An exposed strand edge and the helical surface beside it ask different things of a binder: the strand offers backbone hydrogen bonds, while the helices mix nonpolar side chains with acidic ones that are costly to bury without a partner. Such was the site on acyl-coenzyme A thioesterase 13 from Pentapetalae, approached here with a 70-residue minibinder. All structures were models, and every effect on binding was a computational judgment of a predicted interface, not a measurement.

Target sequence: MEDDIPQKARKLLEGLSKGLGHELEAVTLEGMQVELAQKGLIRCNFVIPKHLSDQDGNWQAGAIAVLVDNVGAAAIFSSFGHLKASVAFDISYYSTAKIQEEVEIEAKVAGHKGKLASVVVKIKKKDSGEMIAMGKQWMTSVNVPQLSRL

Starting binder: MPLSFDSFREYKRAVLQFLFEYSERYGLNTKSSETNDDDPPLRIRIVRLGDGSVEVVITVGDRVIRFILR

Backbone model:
């Protein structure tokens, strides 16, 4: 394909980072910057804003999960040129980060078999490399049965 | 009657919204623990089952919270 699929994936994430997504994405992803977009690999940077922290100043678990979901889906798109639907979503939290710390979110397509693809998302503190969370998704092509209804 | 993956997406979003609004209140947090270091303090798993229902498993320390969405 001659289209720049990774650039389209970047533009999708940049739209979400500017508040164009659903209310949940708009609240959680605003300000995220796409550092790198390649086939099967998306890397973003994010500085944790005050409104996404819990009462202890820690980045809340729900905001982290939204990043895992969206950056992972973008990595899938960057590899295949279309969105896929999740059939499994798994996130493990190992630590957290404070307000104003910078984190790196890296999503990489880990495998592909038939219509199924897997993506791994790792979130780390940018300065130390400390693992915050690891997400895994299995995603499949969505069948549109319009022609098959004959 | 929808048999599409849109149902999984809707349920996943509901779980993410729940975590965003209530994780602190229900102690769904990444706190240090004296338990097994090989296990994360918090893990969330959402899986589409063979019958089309969605299983949600939340592991917080020694607790396991499991429910089925249909």
């Amino acid at each position: 394909m001659e289209d720049d699929i990774p650039q389209k994936a970047r533009k999708l994430l940049e739209g979400l980072s500017k508040g164009l997504g659903h209310e949940l994405e708009a609240v959680t992803l605003e300000g995220m910057q796409v550092e790198l977009a390649q086939k099967g690999l998306i890397r973003c940077n994010f500085v944790i804003p005050k409104h996404l922290s819990d009462q202890d100043g820690n980045w809340q678990a729900g905001a982290i999960a939204v990043l895992v979901d969206n950056v992972g889906a973008a990595a899938i798109f960057s590899s295949f040129g279309h969105l896929k639907a999740s059939v499994a979503f798994d996130i493990s939290y190992y630590s957290t980060a404070k307000i104003q710390e910078e984190v790196e979110i890296e999503a990489k397509v880990a495998g592909h078999k038939g219509k199924l693809a897997s993506v791994v998302v790792k979130i780390k503190k940018k300065d130390s490399g400390e693992m915050i969370a690891m997400g895994k998704q299995w995603m499949t092509s969505v069948n549109v049965p319009q022609l098959s209804r004959l | 009657m929808p048999l599409s993956f849109d149902s999984f997406r809707e349920y996943k979003r509901a779980v993410l919204q729940f975590l965003f609004e209530y994780s602190e209140r229900y102690g769904l947090n990444t706190k240090s623990s004296e338990t097994n270091d090989d296990d994360p303090p918090l893990r969330i798993r959402i899986v589409r089952l063979g019958d089309g229902s969605v299983e949600v498993v939340i592991t917080v320390g020694d607790r396991v919270i499991r429910f089925i969405l249909r």

At the start, the binder's first strand paired with target Val87 through Tyr93, and its first helix lay across target Ala65, Val66 and Asp69. Substitutions, always in the binder, were made on the best design so far, called the parent.

The first design was Ser23→Leu + Thr30→Val + Arg48→Tyr. Helical Ser23 had grazed target Ala61, loop residue Thr30 had rested on target Tyr93 and Ser95, and Arg48 had paired with the backbone of target Val87. The design outperformed the start in silico and became the parent. In a shifted pose, Leu23 packed against Ala61, Val30 kept threonine's partners, and Tyr48 added packing on target Ser86. More nonpolar contact plausibly helped, though no substitution could be credited alone.

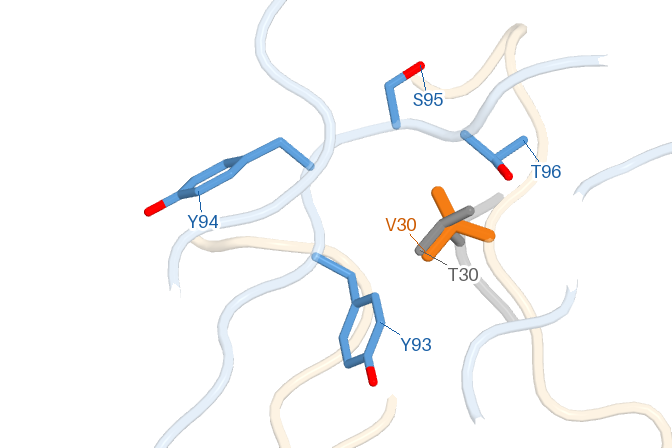
Thr30→Val beside target Tyr93 and Ser95, with the old side chain gray, the new one orange and target residues blue. These views use one predicted model apiece and draw its polar contacts as dashes; the discussion ignores those that don't recur across predictions.

Leu28→Phe + Asn29→Tyr + Pro40→His altered loops. Leu28 had brushed target Ala61, Asn29 had hydrogen-bonded to target Asp54 and the backbone of Trp59 and Ala61, and Pro40 had lain on target Ser92 and Tyr94. The design ranked far worse. Tyr29 packed on target Asp54 and Gln55 without those bonds, His40 found no steady partner, and Phe28 gained nothing. Losing asparagine's compact polar network was one likely cost.

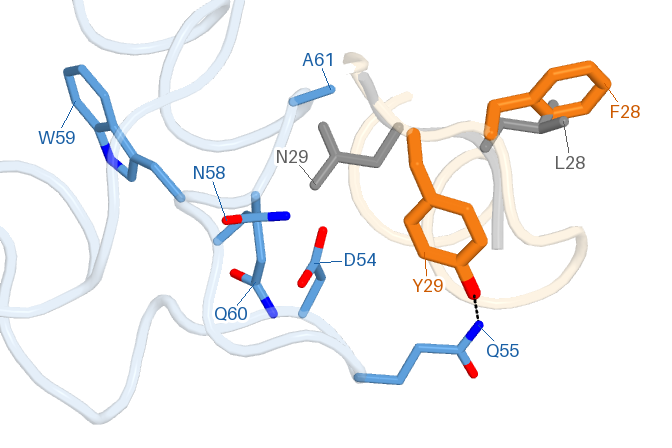
Asn29→Tyr and Leu28→Phe near target Asp54, Gln55, Trp59 and Ala61.

In Leu28→Met + Leu42→Arg + Val47→Leu + Gly52→Gln, the main interface residue was Leu42, which had packed on target Tyr93 and paired with its backbone. Leu28 and Val47 had made glancing contacts, and Gly52 no steady ones. This combination came out behind in the prediction. Arg42 preserved both interactions but put a charge against an aromatic ring, perhaps a poorer match than leucine. Binder Arg45 also lost its salt bridge to target Asp90.

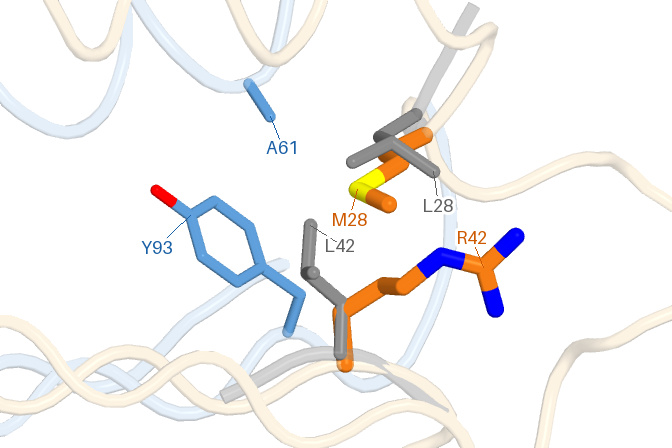
Leu42→Arg and Leu28→Met with target Tyr93 and Ala61.

Next came Arg9→Ala + Lys12→Arg + Pro41→Leu + Val47→Ile. Lys12, in the helix, had formed a salt bridge with target Asp69 and a hydrogen bond with Ser86, while Pro41, in the strand, had packed on target Tyr94. Arg9 and Val47 had been marginal. The set was predicted to improve binding and was carried forward as the parent. Arg12 kept the salt bridge and reached target Gln137. Leu41 gained a backbone hydrogen bond with target Tyr93, consistent with leucine suiting a strand better than proline. Binder Phe5 also moved from target Leu83 onto a patch including Leu12 and Leu13. Any of these could have contributed.

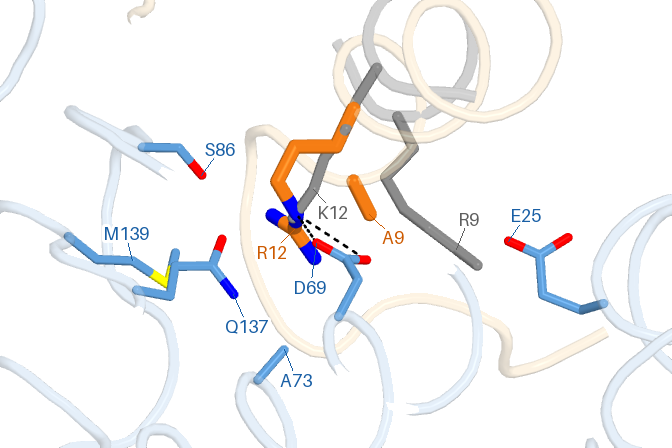
Lys12→Arg and Arg9→Ala near target Glu25, Asp69, Ser86 and Gln137.

Gln17→Arg + Phe20→Tyr + Ser33→Lys followed. Gln17 and Phe20 had both touched target Leu24, with Phe20 also covering Thr28, Gly62 and Ala63; loop residue Ser33 had skimmed target Ser95. The design ranked about level with the parent, which was kept. Arg17 stayed on Leu24, Tyr20 hydrogen-bonded to target Gln60, and Lys33 formed a salt bridge with target Glu130. Such polar contacts may barely repay the water they displace.

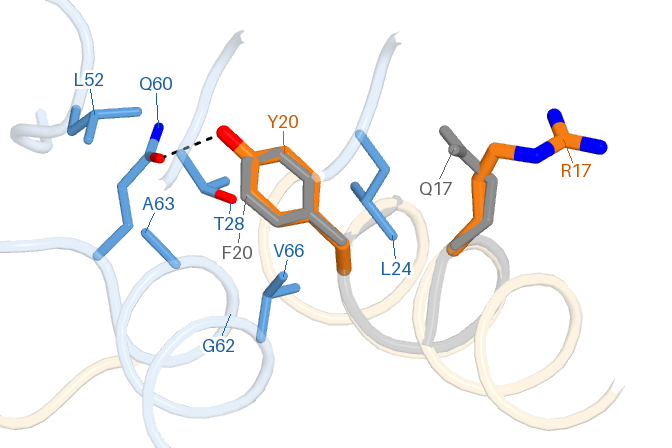
Phe20→Tyr and Gln17→Arg near target Leu24, Gln60, Gly62 and Ala63.

Leu23→Val + Lys31→Ala + Ile46→Pro replaced the leucine on target Ala61, a loop lysine with only light contacts, and the isoleucine that had packed and backbone-paired with target Phe89. It underperformed severely in silico, and no reliable binding arrangement emerged. Proline lacks a backbone NH, so disrupted strand pairing was a reasonable suspicion.

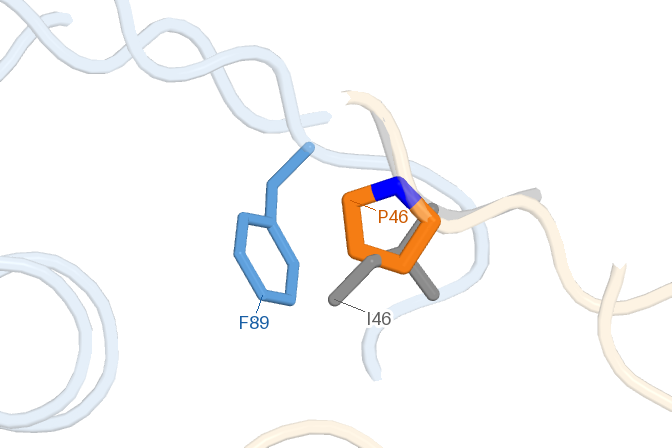
Ile46→Pro beside target Phe89.

Arg13→Asn + Leu16→Ala + Asp38→Tyr + Pro40→Phe involved both helix and loop. Arg13 had formed a salt bridge with target Glu25, and Leu16 had covered target Ala65, Val66 and Asp69. Pro40 had sat on target Ser92 and Tyr94, with Asp38 just reaching the latter. The prediction put this design far behind. Asn13 hydrogen-bonded to target His22 but lost the salt bridge, Ala16 scarcely reached the surface, Phe40 kept only Tyr94, and Tyr38 had no steady contact. The shortened helix side chains probably left the interface underfilled.

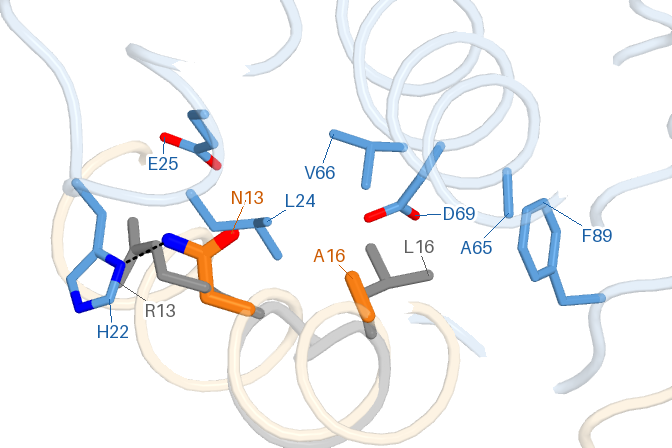
Arg13→Asn and Leu16→Ala facing target His22, Glu25, Val66 and Asp69.

Before Leu3→Tyr + Phe5→Met + Val30→Tyr + Ile46→Met, Leu3 had touched target Gly21, and Phe5 had nestled among target Leu12, Leu13, Leu16, Ala73, Ala74 and Phe77. Val30 had lain on target Tyr93, and Ile46 on Phe89. The substitutions were predicted to impair binding. Tyr30 added contacts and Met46 kept Phe89, but Met5 left the nonpolar patch for target Leu83, and Tyr3 lost Gly21. Displacement of the binder's N-terminal loop seemed to outweigh the gains.

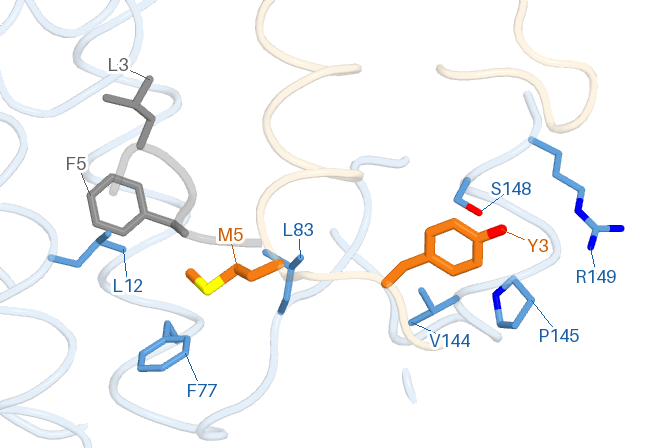
Phe5→Met and Leu3→Tyr near target Leu12, Phe77 and Leu83, with the old binder laid onto the new pose.

Phe5→Asp + Lys31→Tyr + Asp37→Val + Tyr48→Leu changed the phenylalanine in that patch, two peripheral loop residues, and the tyrosine on target Ser86 and Val87. The result ranked far worse, and the model could not place it with confidence. Burying a carboxylate among leucines would be expensive, making Asp5 the likeliest, though unproven, cause.

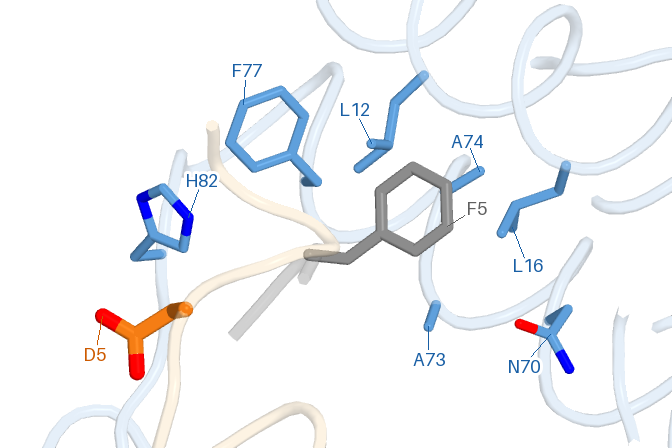
Phe5→Asp near target Leu12, Leu16 and Phe77, with the variant laid onto the earlier design's pose.

Phe8→Tyr + Leu23→Arg + Glu24→Gln stayed within the helix. Phe8 had packed on target Ala85 and Ser86, Leu23 had met target Ala61, and Glu24 had hydrogen-bonded to target Gln60. The design fell far behind in the prediction. With no trustworthy pose, contacts could not explain why, although a long, charged arginine seemed ill suited to alanine's methyl group.

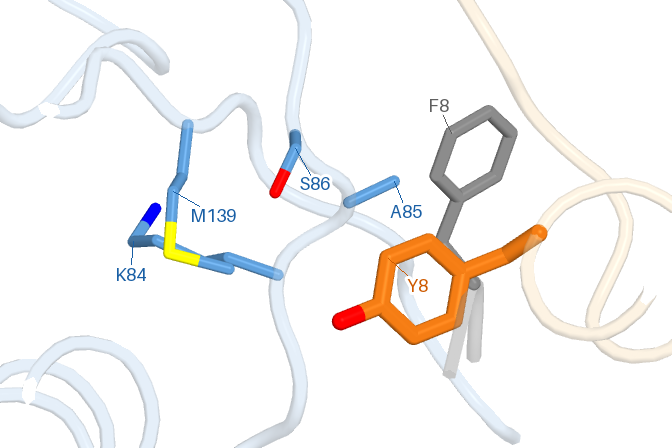
Phe8→Tyr near target Ala85 and Ser86.

Leu41→Met + Leu42→Glu + Ile46→Tyr reworked the strand, where the old residues had packed on target Tyr94, Tyr93 and Phe89, respectively. Binding was predicted to suffer greatly, and the binder's placement was uncertain. Glutamate may have been too polar for Tyr93, or tyrosine too bulky beside Phe89.

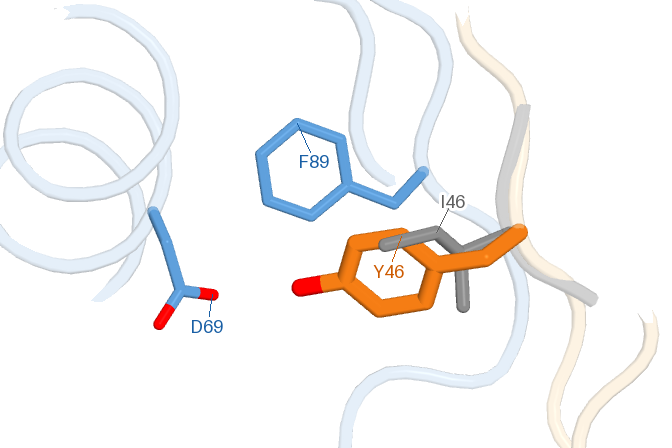
Ile46→Tyr with target Asp69 and Phe89.

Arg12→Glu + Leu41→Phe + Leu42→Lys + Ile46→Ser changed the same strand positions along with the arginine paired to target Asp69. It underperformed the parent by a wide margin in silico, yielding no dependable complex. Glu12 would be expected to repel Asp69, while Lys42 and Ser46 would offer poorer nonpolar cover to the target's aromatic rings.

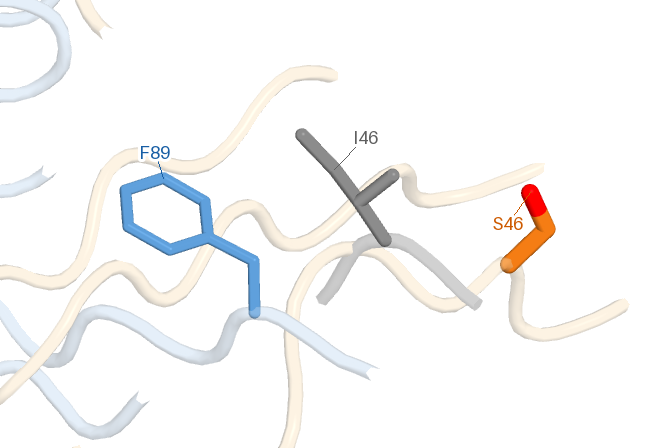
Ile46→Ser beside target Phe89, with the variant laid onto the earlier design's pose.

In Leu16→Thr + Phe20→Met + Glu24→Gln + Ile46→Val, the old residues had contacted target Val66, Leu24, Gln60 and Phe89, respectively, among other neighbors. Predicted binding was essentially unchanged, so the parent stayed. Thr16 still touched Val66 and Asp69, Met20 matched phenylalanine's contacts, and Val46 kept Phe89, while Gln24 lost its hydrogen bond. Retaining the main packing apparently sufficed.

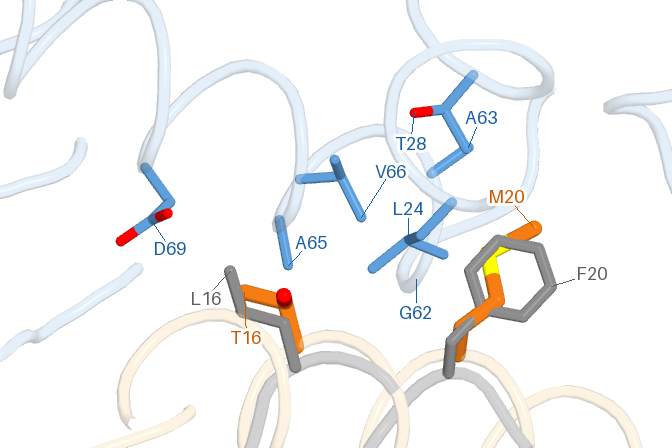
Phe20→Met and Leu16→Thr near target Leu24, Thr28, Val66 and Asp69.

Leu3→Trp + Val30→Ser + Leu42→Tyr + Tyr48→Ala replaced the leucine on target Gly21, both a loop and a strand partner of target Tyr93, and the tyrosine on target Ser86 and Val87. This design ranked far worse. The pose shifted, Trp3 and Ser30 had no steady contacts, and Ala48 lost Ser86, although Tyr42 kept Tyr93 and reached target Ala61. Thinner packing near both ends of the strand may have been responsible.

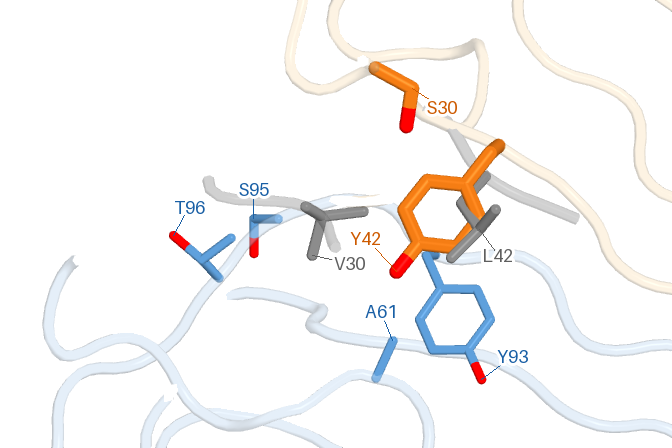
Leu42→Tyr and Val30→Ser near target Ala61, Tyr93 and Ser95.

Arg13→Lys + Leu23→Glu + Glu24→Arg rearranged the helix's charges. Arg13 had packed on target His22 and Leu24 while pairing with Glu25; Leu23 and Glu24 had engaged target Ala61 and Gln60. The prediction placed it far below the parent. Lys13 kept only the salt bridge, Glu23 hydrogen-bonded to the backbone of target Ala61 and Gly62, and Arg24 hardly made contact. The pose shifted and binder Phe5 lost target Leu12 and Leu13, suggesting that the new bonds did not compensate for lost packing.

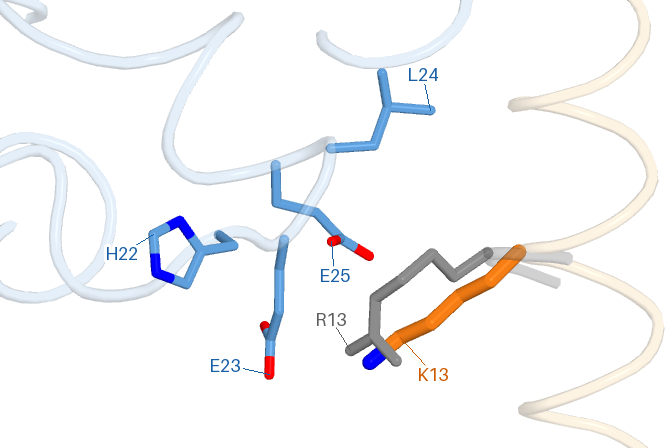
Arg13→Lys near target His22, Leu24 and Glu25.

Leu3→Val + Ser4→Arg + Ser33→Lys concerned loop residues: Leu3 on target Gly21, Ser4 with a backbone hydrogen bond to target His82, and Ser33 at the fringe of target Ser95. The design neither gained nor lost appreciably in silico and was not adopted. None of the new residues made steady contact, implying that the old contacts were dispensable.

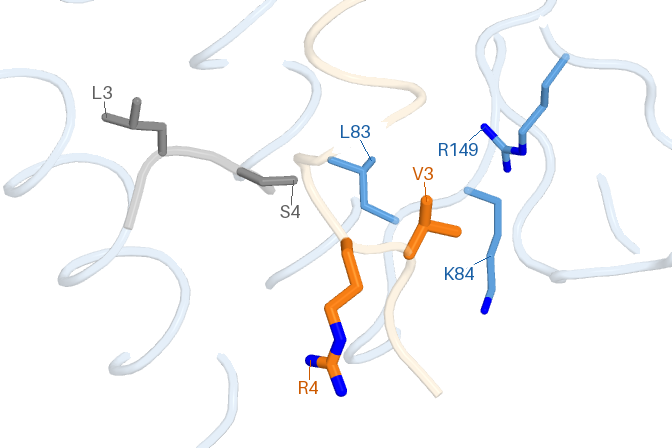
Leu3→Val and Ser4→Arg near target Leu83 and Lys84, with the old binder laid onto the new pose.

Leu3→Ile + Leu16→Lys + Leu28→Phe + Ile46→Thr altered residues that had touched target Gly21, Val66, Ala61 (lightly) and Phe89, respectively. It was predicted to impair binding greatly. Lys16 formed salt bridges with target Glu25 and Asp69, and Thr46 kept Phe89, while Ile3 lost contact and Phe28 remained marginal. Burying a charge over Val66 and a hydroxyl against Phe89 may have cost more than the salt bridges returned.

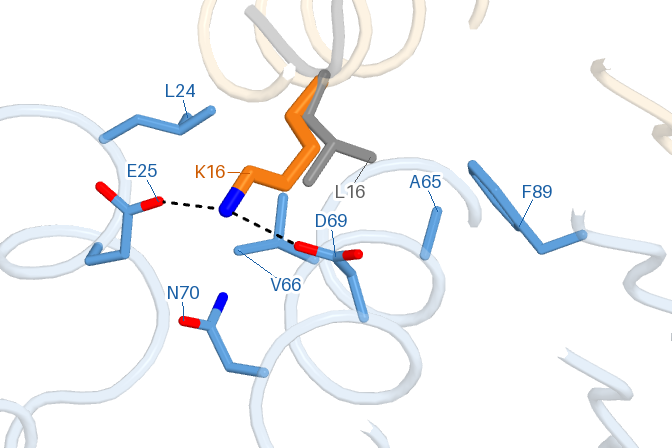
Leu16→Lys among target Glu25, Val66 and Asp69.

With Asp6→Leu + Phe8→Pro + Ser32→Tyr, the old residues had packed on target Met139, packed on target Ala85 and Ser86, and brushed the target loop around Ser95, respectively. The design ranked worse. Tyr32 packed on target Ser95 and Thr96, but Leu6 lost contact, Pro8 only grazed Ala85, and in the shifted pose binder Phe5 lost target Leu12 and Leu13. Removing the ring at position 8 may have unseated the neighboring loop.

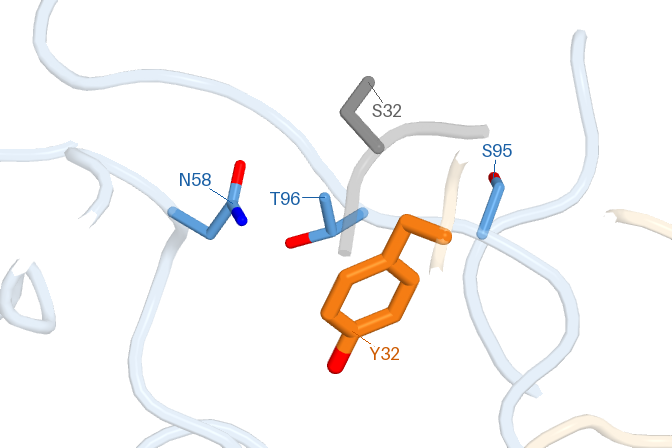
Ser32→Tyr near target Ser95 and Thr96, with the old binder laid onto the new pose.

The best design overall was the fourth, combining Arg9→Ala + Lys12→Arg + Ser23→Leu + Thr30→Val + Pro41→Leu + Val47→Ile + Arg48→Tyr. It ranked far better than the start, with a confidently predicted interface.

Final binder: MPLSFDSFAEYRRAVLQFLFEYLERYGLNVKSSETNDDDPLLRIRIIYLGDGSVEVVITVGDRVIRFILR

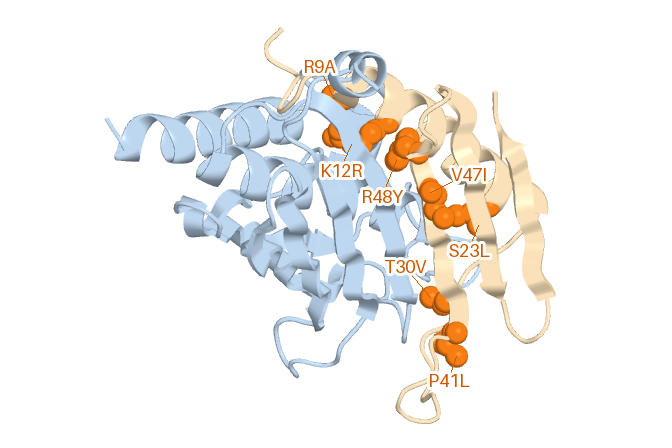
The final complex, with the target pale blue, the binder pale orange and side chains differing from the start as orange spheres.

Because substitutions came in groups, position-level lessons remained inferences. The predictions favored a binder strand paired with target Val87 through Tyr93, carrying leucines at 41 and 42, isoleucine or valine at 46 against target Phe89, and tyrosine at 48. Along the helix, they favored phenylalanine at 8, arginines at 12 and 13 for target Asp69 and Glu25, an uncharged residue larger than alanine at 16, a sizable, mostly nonpolar one at 20, and leucine at 23. In the loops, the preferred designs had Phe5 in the target's nonpolar patch, Asn29 bonding to target Asp54, Val30 on target Tyr93, and Pro40 on target Tyr94.

The predictions disfavored designs with charges at binder positions 5, 16, 23 or 42, an acid at 12, or proline, polar or bulky residues at 46. Above all, they favored preserving strand pairing and nonpolar packing over adding polar contacts at their expense.